Student: What is the target, and where does the binder sit on it?

Tutor: It is a DUF2314 domain-containing protein from Brachybacterium. A nanobody is modelled against a patch of strands and loops carrying aromatic and acidic side chains.

Student: Here is the target: MRRREKRIPRWKRAEALHLVDVDERHREHPETFGILPLEQRRGAAVGDAVKLIWEEPLSDRGERLWVQVTAKEADRLTGYIDNDPVDLAGLLSADQVVEFGPEHIAQIWEG

And the starting nanobody: QVQLQESGGGLVQPGGSLRLSCAASGTLVSRNGMGWYRQAPGKERELVASISLFRDIKYAESVEGRFTISRDNVKNTLYLQMNSLKPEDTAMYYCRDKVTDSWGQGTQVTVSS

In silico complex, binder last:
Amino acid sequence: MRRREKRIPRWKRAEALHLVDVDERHREHPETFGILPLEQRRGAAVGDAVKLIWEEPLSDRGERLWVQVTAKEADRLTGYIDNDPVDLAGLLSADQVVEFGPEHIAQIWEG
Amino acid sequence: QVQLQESGGGLVQPGGSLRLSCAASGTLVSRNGMGWYRQAPGKERELVASISLFRDIKYAESVEGRFTISRDNVKNTLYLQMNSLKPEDTAMYYCRDKVTDSWGQGTQVTVSS
Repeated sequence: MRRREKRIPRWKRAEALHLVDVDERHREHPETFGILPLEQRRGAAVGDAVKLIWEEPLSDRGERLWVQVTAKEADRLTGYIDNDPVDLAGLLSADQVVEFGPEHIAQIWEG
Repeated sequence: QVQLQESGGGLVQPGGSLRLSCAASGTLVSRNGMGWYRQAPGKERELVASISLFRDIKYAESVEGRFTISRDNVKNTLYLQMNSLKPEDTAMYYCRDKVTDSWGQGTQVTVSS
């Protein structure tokens, strides 16, 4: 009989939730995780949609979500999550404001 | 500068319908998350309906099934079709561009017998 996985409290999962650093992930997995050049990621501007990756290691879940950029100061960007998450429902939600940098940008929507 | 102009509000009996329009300039409704919000006297402004960049739509529970948000990208206009109106829908209705956090001046909807 398989052991049931113990439930992890929501507050503990929320504490473990984080944005993936795509430069770090590429260094760890250079053959399987591609990244955009840094200059392209630094070119993201207010009004662009960028894809960010969240991971929650305690439950081994992750999700890629689109974020519309609403503000930028140097390499600090602010945006909101465009769509309700599926795998990370309850931990993240649409319209949630997030702060991030070019190191978190996995993809830029070309329109 | 982004400008949003709401129209289509008015006085209507319970069970009636109205269509609100939000004409946008200085922004494209097709490229930004957009929403309708409302504020009744003495209450905080609340979300009524929003449409995301990728056309995902969200409604407040109190209006779901009765209201429909849509946009016309050619006219650069956001719409709110309001059917089966109730007195509790009485409020000032505002259009919002979620990227620039720009708001229109609002249009009054009054549902009264």

Tutor: Numbering runs sequentially along each chain, not by an antibody scheme. All structures and binding changes here are computed predictions, not measurements. Each step mutates the template, the best nanobody so far.

Student: What is the expected affinity change for K98I?

Tutor: A large decrease. In the binder's CDR3, K98 rests against target Y80 and forms a salt bridge with target D95. Isoleucine cannot supply that charge, which may be why the model finds no reliable pose.

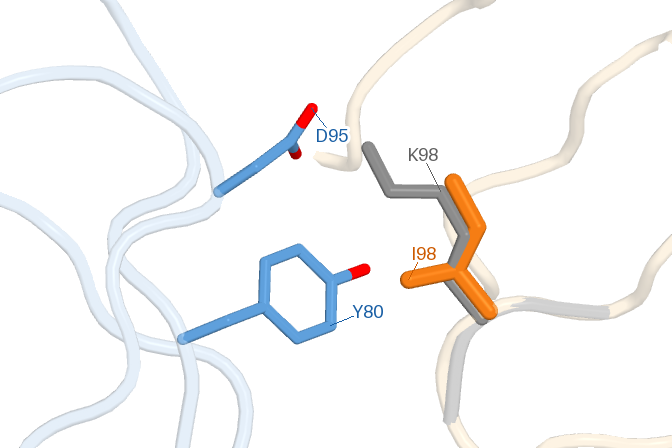
K98I laid onto the template's pose near target Y80 and D95, with the old side chain gray, the new one orange and target residues blue. Here and below, any dashes link polar atoms that lie close in one sampled model; only those that persist from model to model count as bonds in the text.

Student: Are G33L and F54L together predicted to disrupt association?

Tutor: Yes, severely. In CDR1, the G33 backbone hydrogen-bonds to target Q68 and Y80; in CDR2, F54 lies against target W66 and W109. The variant has no dependable pose, and either mutation could be responsible.

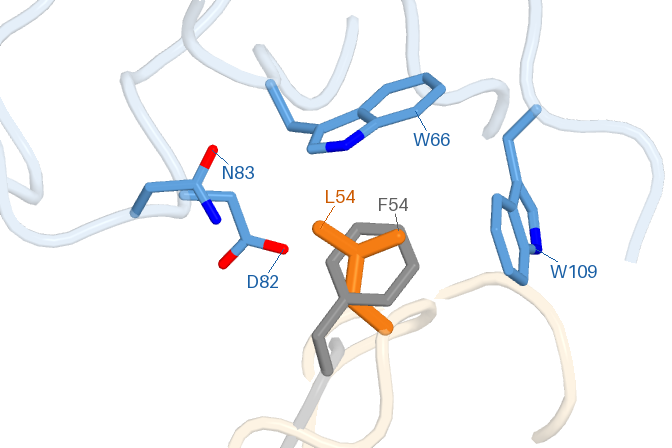
F54L beside target W66, D82, N83 and W109.

Student: After L53Y, should the binder attach better?

Tutor: No, it is predicted to attach less well. L53, in CDR2, leans on target W109 and makes a backbone hydrogen bond to target D82. Tyrosine may fit less comfortably, but its pose is too uncertain to tell.

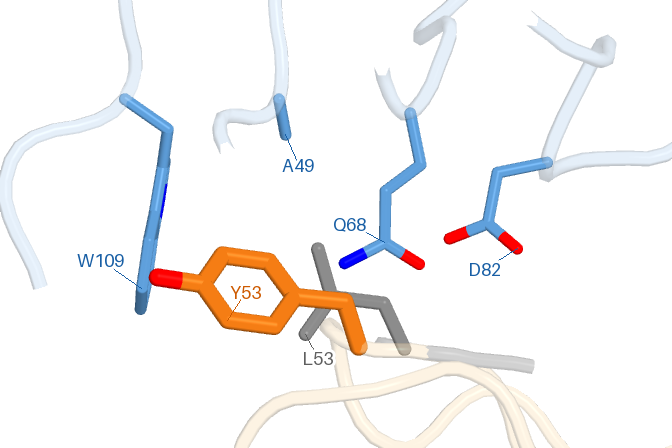
L53Y beside target A49, Q68, D82 and W109.

Student: With R31K and L53D, is predicted binding tighter or looser?

Tutor: Much looser, with no trustworthy pose. R31, in CDR1, bonds to target Q68 through its backbone, which lysine could also do. Aspartate at 53 would put a negative charge near target D82, a plausible but unisolated cause.

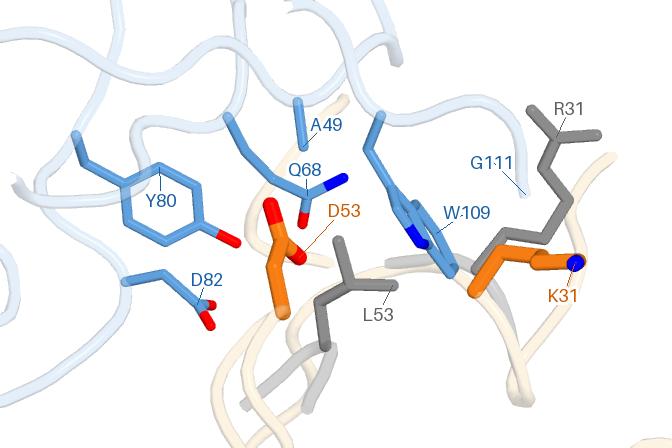
L53D and R31K laid onto the template's pose near target A49, Q68, Y80, D82, W109 and G111.

Student: Do L53M and K98E impair modelled binding?

Tutor: Yes, greatly, and the pose becomes uncertain. Methionine keeps position 53 hydrophobic, while glutamate reverses the charge facing target D95. Repulsion is a reasonable suspect, though both changes arrive together.

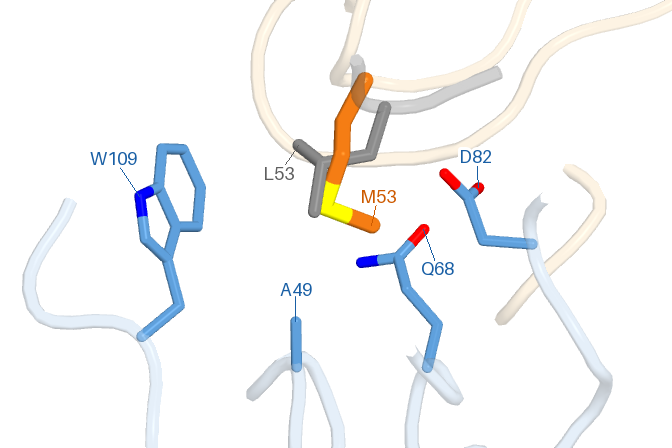
L53M laid onto the template's pose near target A49, Q68, D82 and W109.

Student: Do G33S and I57P make it bind better?

Tutor: Yes, predicted binding goes up, and this becomes the template. S33 keeps the backbone bond to target Q68, hydrogen-bonds to Q68 and Y80, and rests on Y80. CDR2 position 57 makes no lasting target contact before or after, though proline might stiffen the loop. Binder R31 also gains target W109, while F54 gains target A49 and a backbone bond to D82. Neither mutation can take sole credit.

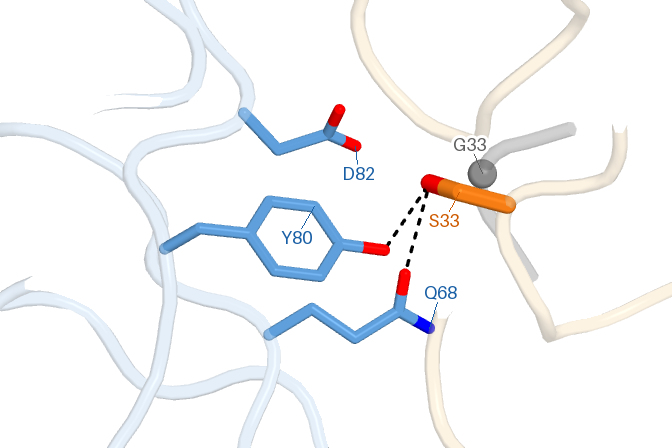
G33S beside target Q68, Y80 and D82.

Student: What affinity change is expected from F54L alone?

Tutor: A large decrease, with no reliable pose. F54 now sits among target A49, W66, D82 and W109. Leucine is hydrophobic too, but lacks the flat ring that probably suits those tryptophans.

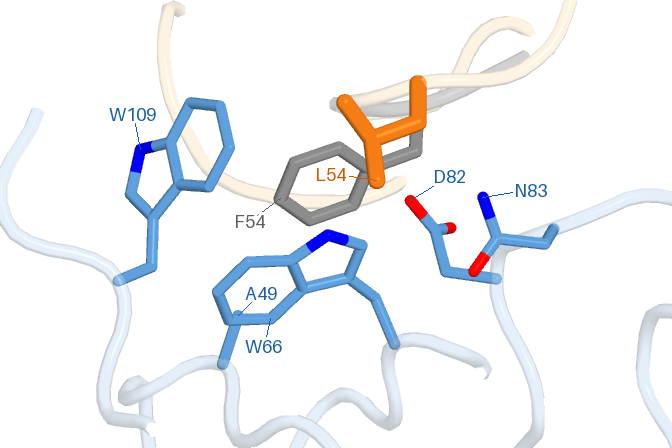
F54L beside target A49, W66, D82, N83 and W109.

Student: Does K98N disrupt association?

Tutor: Yes, association is predicted to weaken. The short, neutral asparagine loses the salt bridge to target D95 and only grazes Y80. Binder R55 shifts its salt bridge from target D84 to D82, and binder V99 meets target T70, apparently without making up the loss.

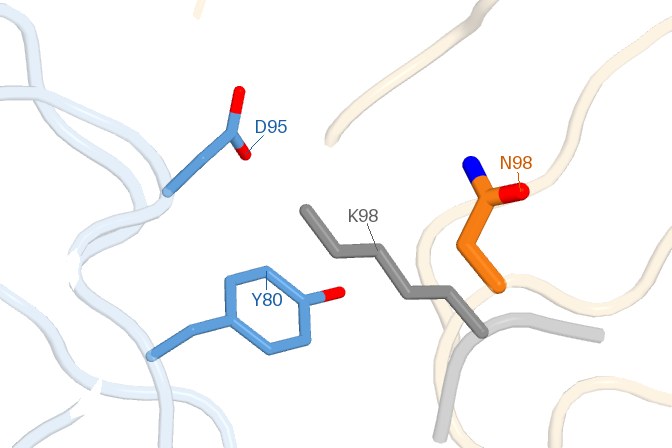
K98N beside target Y80 and D95.

Student: After L53P and K98F, does it attach better?

Tutor: No, far less well in the prediction, with no settled pose. Proline could distort the backbone that bonds to target D82, and phenylalanine cannot pair with target D95. Their effects cannot be separated.

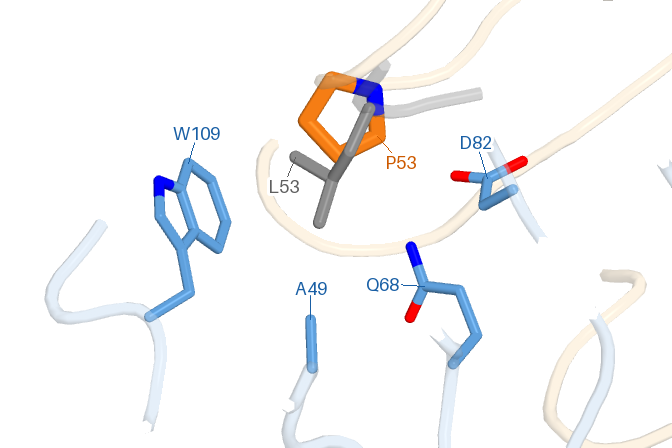
L53P beside target A49, Q68, D82 and W109.

Student: Does F54Y bind more tightly or more loosely than the template?

Tutor: Far more loosely, the model predicts, and it cannot place the binder with confidence. The ring remains, so perhaps the added hydroxyl has no room or partner near target W66 and W109.

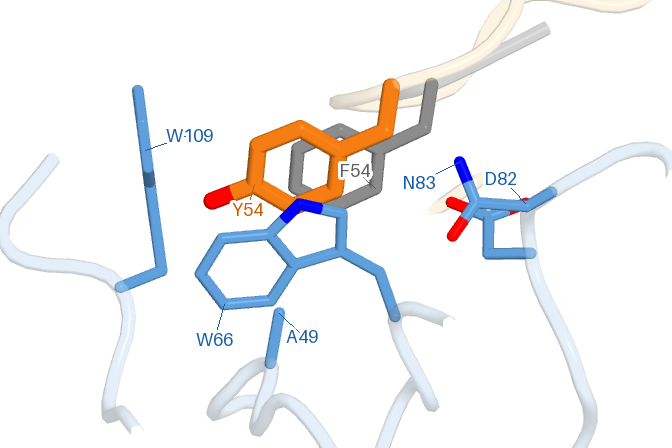
F54Y beside target A49, W66, D82, N83 and W109.

Student: Does F54V impair binding?

Tutor: Yes, predicted binding is impaired. Valine keeps target W66, D82 and W109 and reaches N83, but loses A49. Binder S33 and R55 gain hydrogen bonds to target D82, while R31 leaves target W109 and R55 loses its salt bridge to target D84. The contacts don't explain why valine fares less badly than leucine.

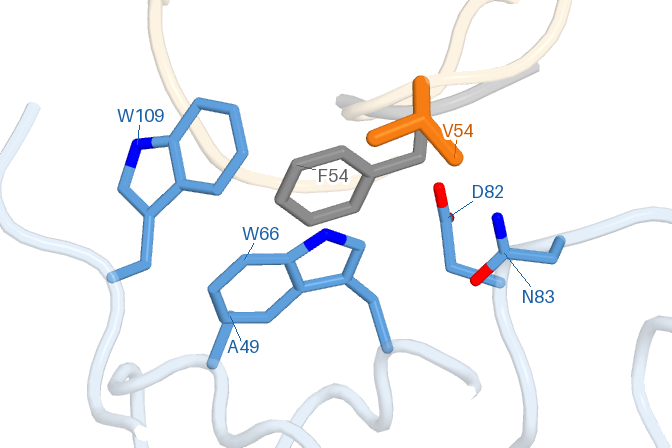
F54V beside target A49, W66, D82, N83 and W109.

Student: Does F54S make it bind better?

Tutor: No, predicted binding is far worse, and no convincing pose emerges. Small, polar serine probably covers little of the tryptophan surface that phenylalanine occupies.

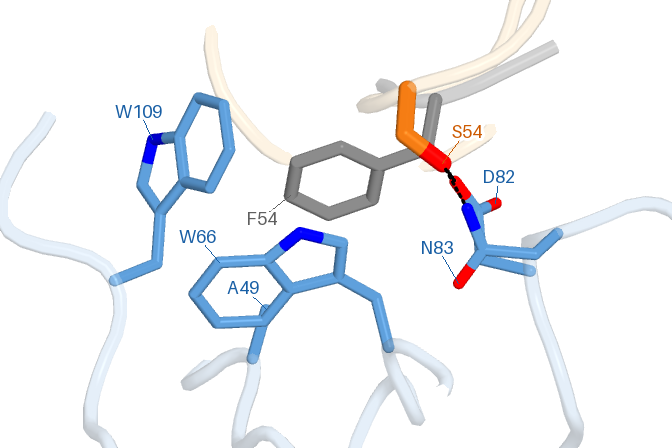
F54S beside target A49, W66, D82, N83 and W109.

Student: What is the expected affinity change for L53Y with K58Q?

Tutor: A decrease. Y53 keeps leucine's contacts with target D82 and W109. CDR2's K58 pairs with target D84 in the starting design, but has no stable contact in this template, and neither does glutamine. The contacts leave the drop unexplained, though it agrees with L53Y alone.

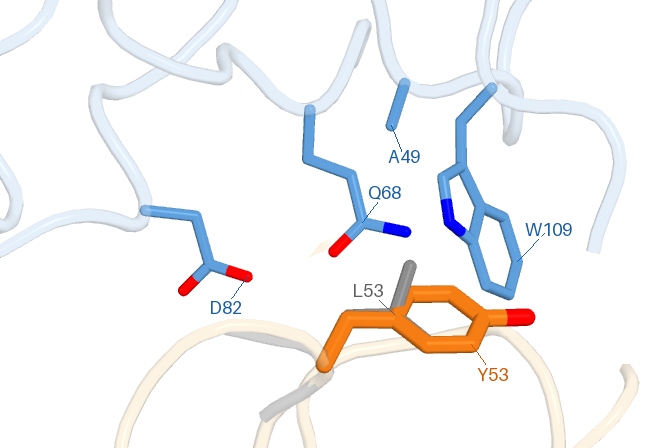
L53Y beside target A49, Q68, D82 and W109.

Student: Does N32R disrupt association?

Tutor: No, association is predicted to improve, so N32R joins the template. Both residues at this CDR1 position merely brush target G47 and Q68. Binder S33 gains a hydrogen bond to target D82, and R31 loses its backbone bond to target Q68. Extra positive charge may suit this acidic site, but no direct contact accounts for the gain.

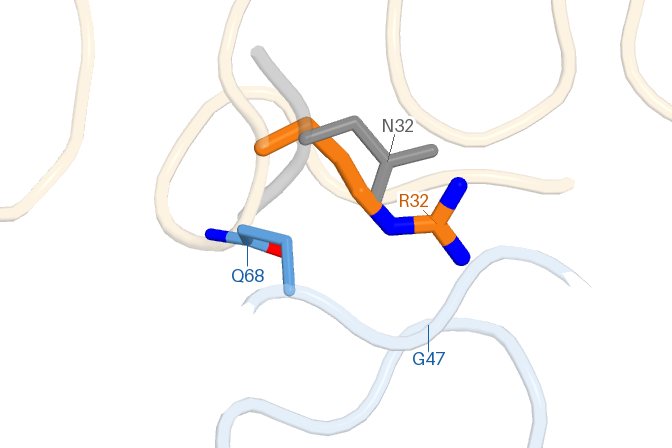
N32R beside target G47 and Q68.

Student: After T100L, does it attach better?

Tutor: No, the prediction is about as before, and the template stays. Either residue at this CDR3 position hardly reaches target V46, so a more hydrophobic side chain probably has little to bury.

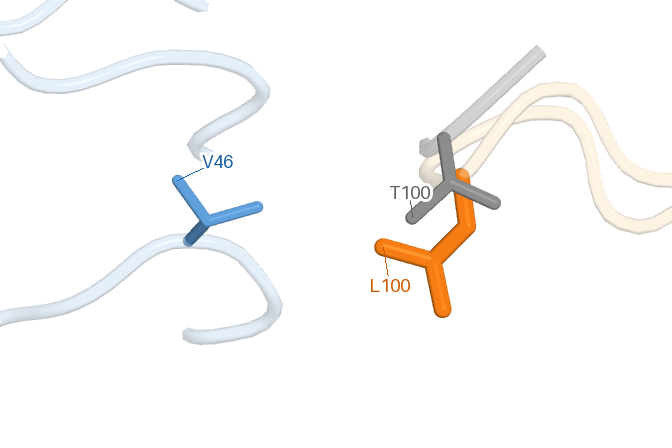
T100L beside target V46.

Student: With S33G, is binding tighter or looser?

Tutor: Tighter in the prediction, and this is the new template. Serine's hydrogen bonds to target Y80 and D82 and its packing on Y80 give way to glycine's backbone bonds to Q68 and Y80. Binder R31 regains its backbone bond to target Q68. Glycine may let the loop settle closer. This hints that I57P helped earlier, although N32R has since changed the context.

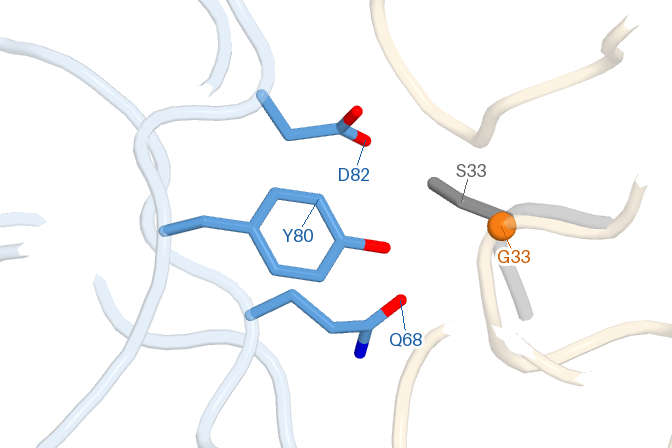
S33G beside target Q68, Y80 and D82.

Student: Do L53V and K98Y impair binding?

Tutor: Yes, predicted binding falls sharply. V53 retains target D82 and W109. Y98 still lies on target Y80 but has no salt bridge to D95, and binder R31 and G33 lose their backbone bonds to target Q68. The lost charge fits earlier results, but valine may contribute.

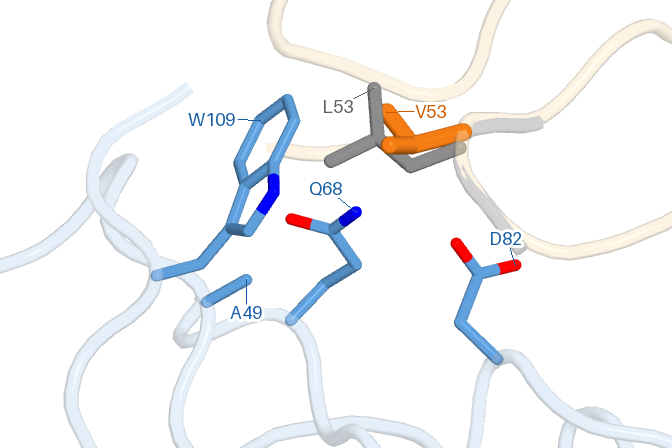
L53V beside target A49, Q68, D82 and W109.

Student: Do S30V and G33I make it bind better?

Tutor: No, it is predicted to bind far worse. CDR1 position 30 loses its faint touch on target W109. I33 presses against target Q68 and Y80 without glycine's backbone bonds, while binder R32 gains a hydrogen bond to the target's G47 backbone. Bulk at 33 is the likelier cause, though it is not isolated.

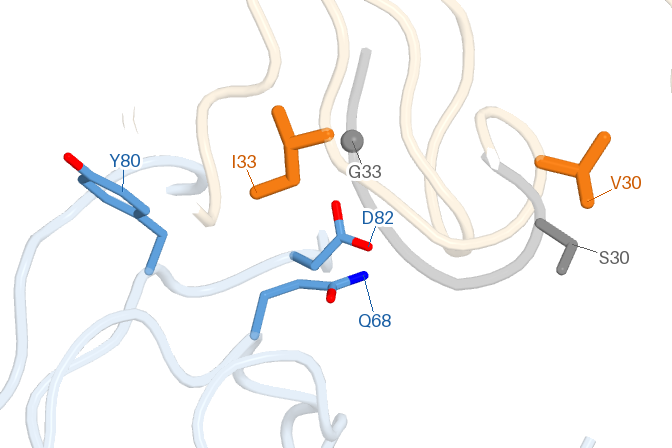
G33I and S30V, with target Q68, Y80 and D82.

Student: What affinity change is expected for F54Y on this template?

Tutor: A large decrease, again without a reliable pose. Phenylalanine's seat among target A49, W66, D82 and W109 still seems not to accept a hydroxyl.

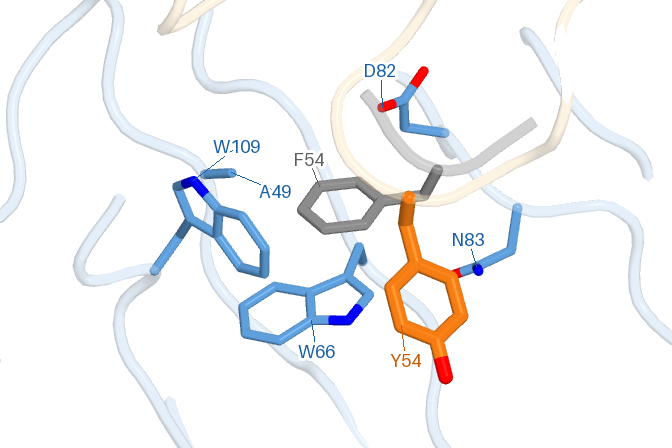
F54Y beside target A49, W66, D82, N83 and W109.

Student: Which design is best overall?

Tutor: The one carrying N32R and I57P, with glycine restored at 33. It is predicted to bind far better than the start, with a confidently modelled interface.

Its sequence is: QVQLQESGGGLVQPGGSLRLSCAASGTLVSRRGMGWYRQAPGKERELVASISLFRDPKYAESVEGRFTISRDNVKNTLYLQMNSLKPEDTAMYYCRDKVTDSWGQGTQVTVSS

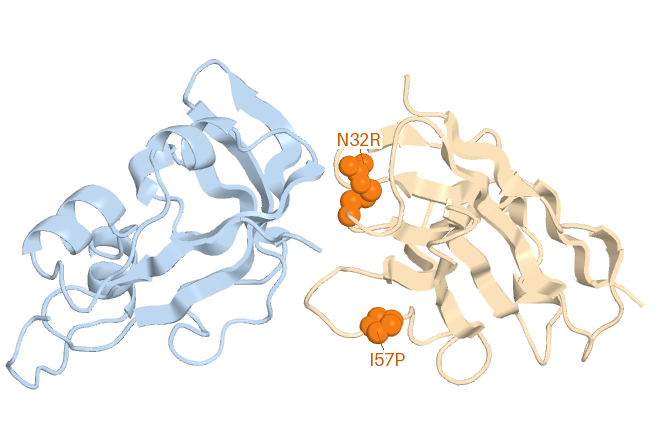
The final complex, with the target pale blue, the binder pale orange and side chains that differ from the start as orange spheres.

Student: So what does this target want from a binder?

Tutor: The predictions favor phenylalanine at binder position 54, against target W66 and W109, with leucine at 53 also meeting W109. They favor lysine at 98, lying along target Y80 and pairing with D95, and glycine at 33, whose backbone bonds to target Q68 and Y80.

Binder S52 and the backbones of 53 and 54 hydrogen-bond to target D82. Binder R31 meets target Q68 and W109, and R55 pairs with target D84 and D95. Arginine at 32 is favored, and possibly proline at 57, though neither makes a firm contact.

The predictions argue against losing the positive charge at 98, replacing F54 even with tyrosine, or putting tyrosine at 53. Bulky residues at 33 also look unfavorable, although they appear only alongside other mutations.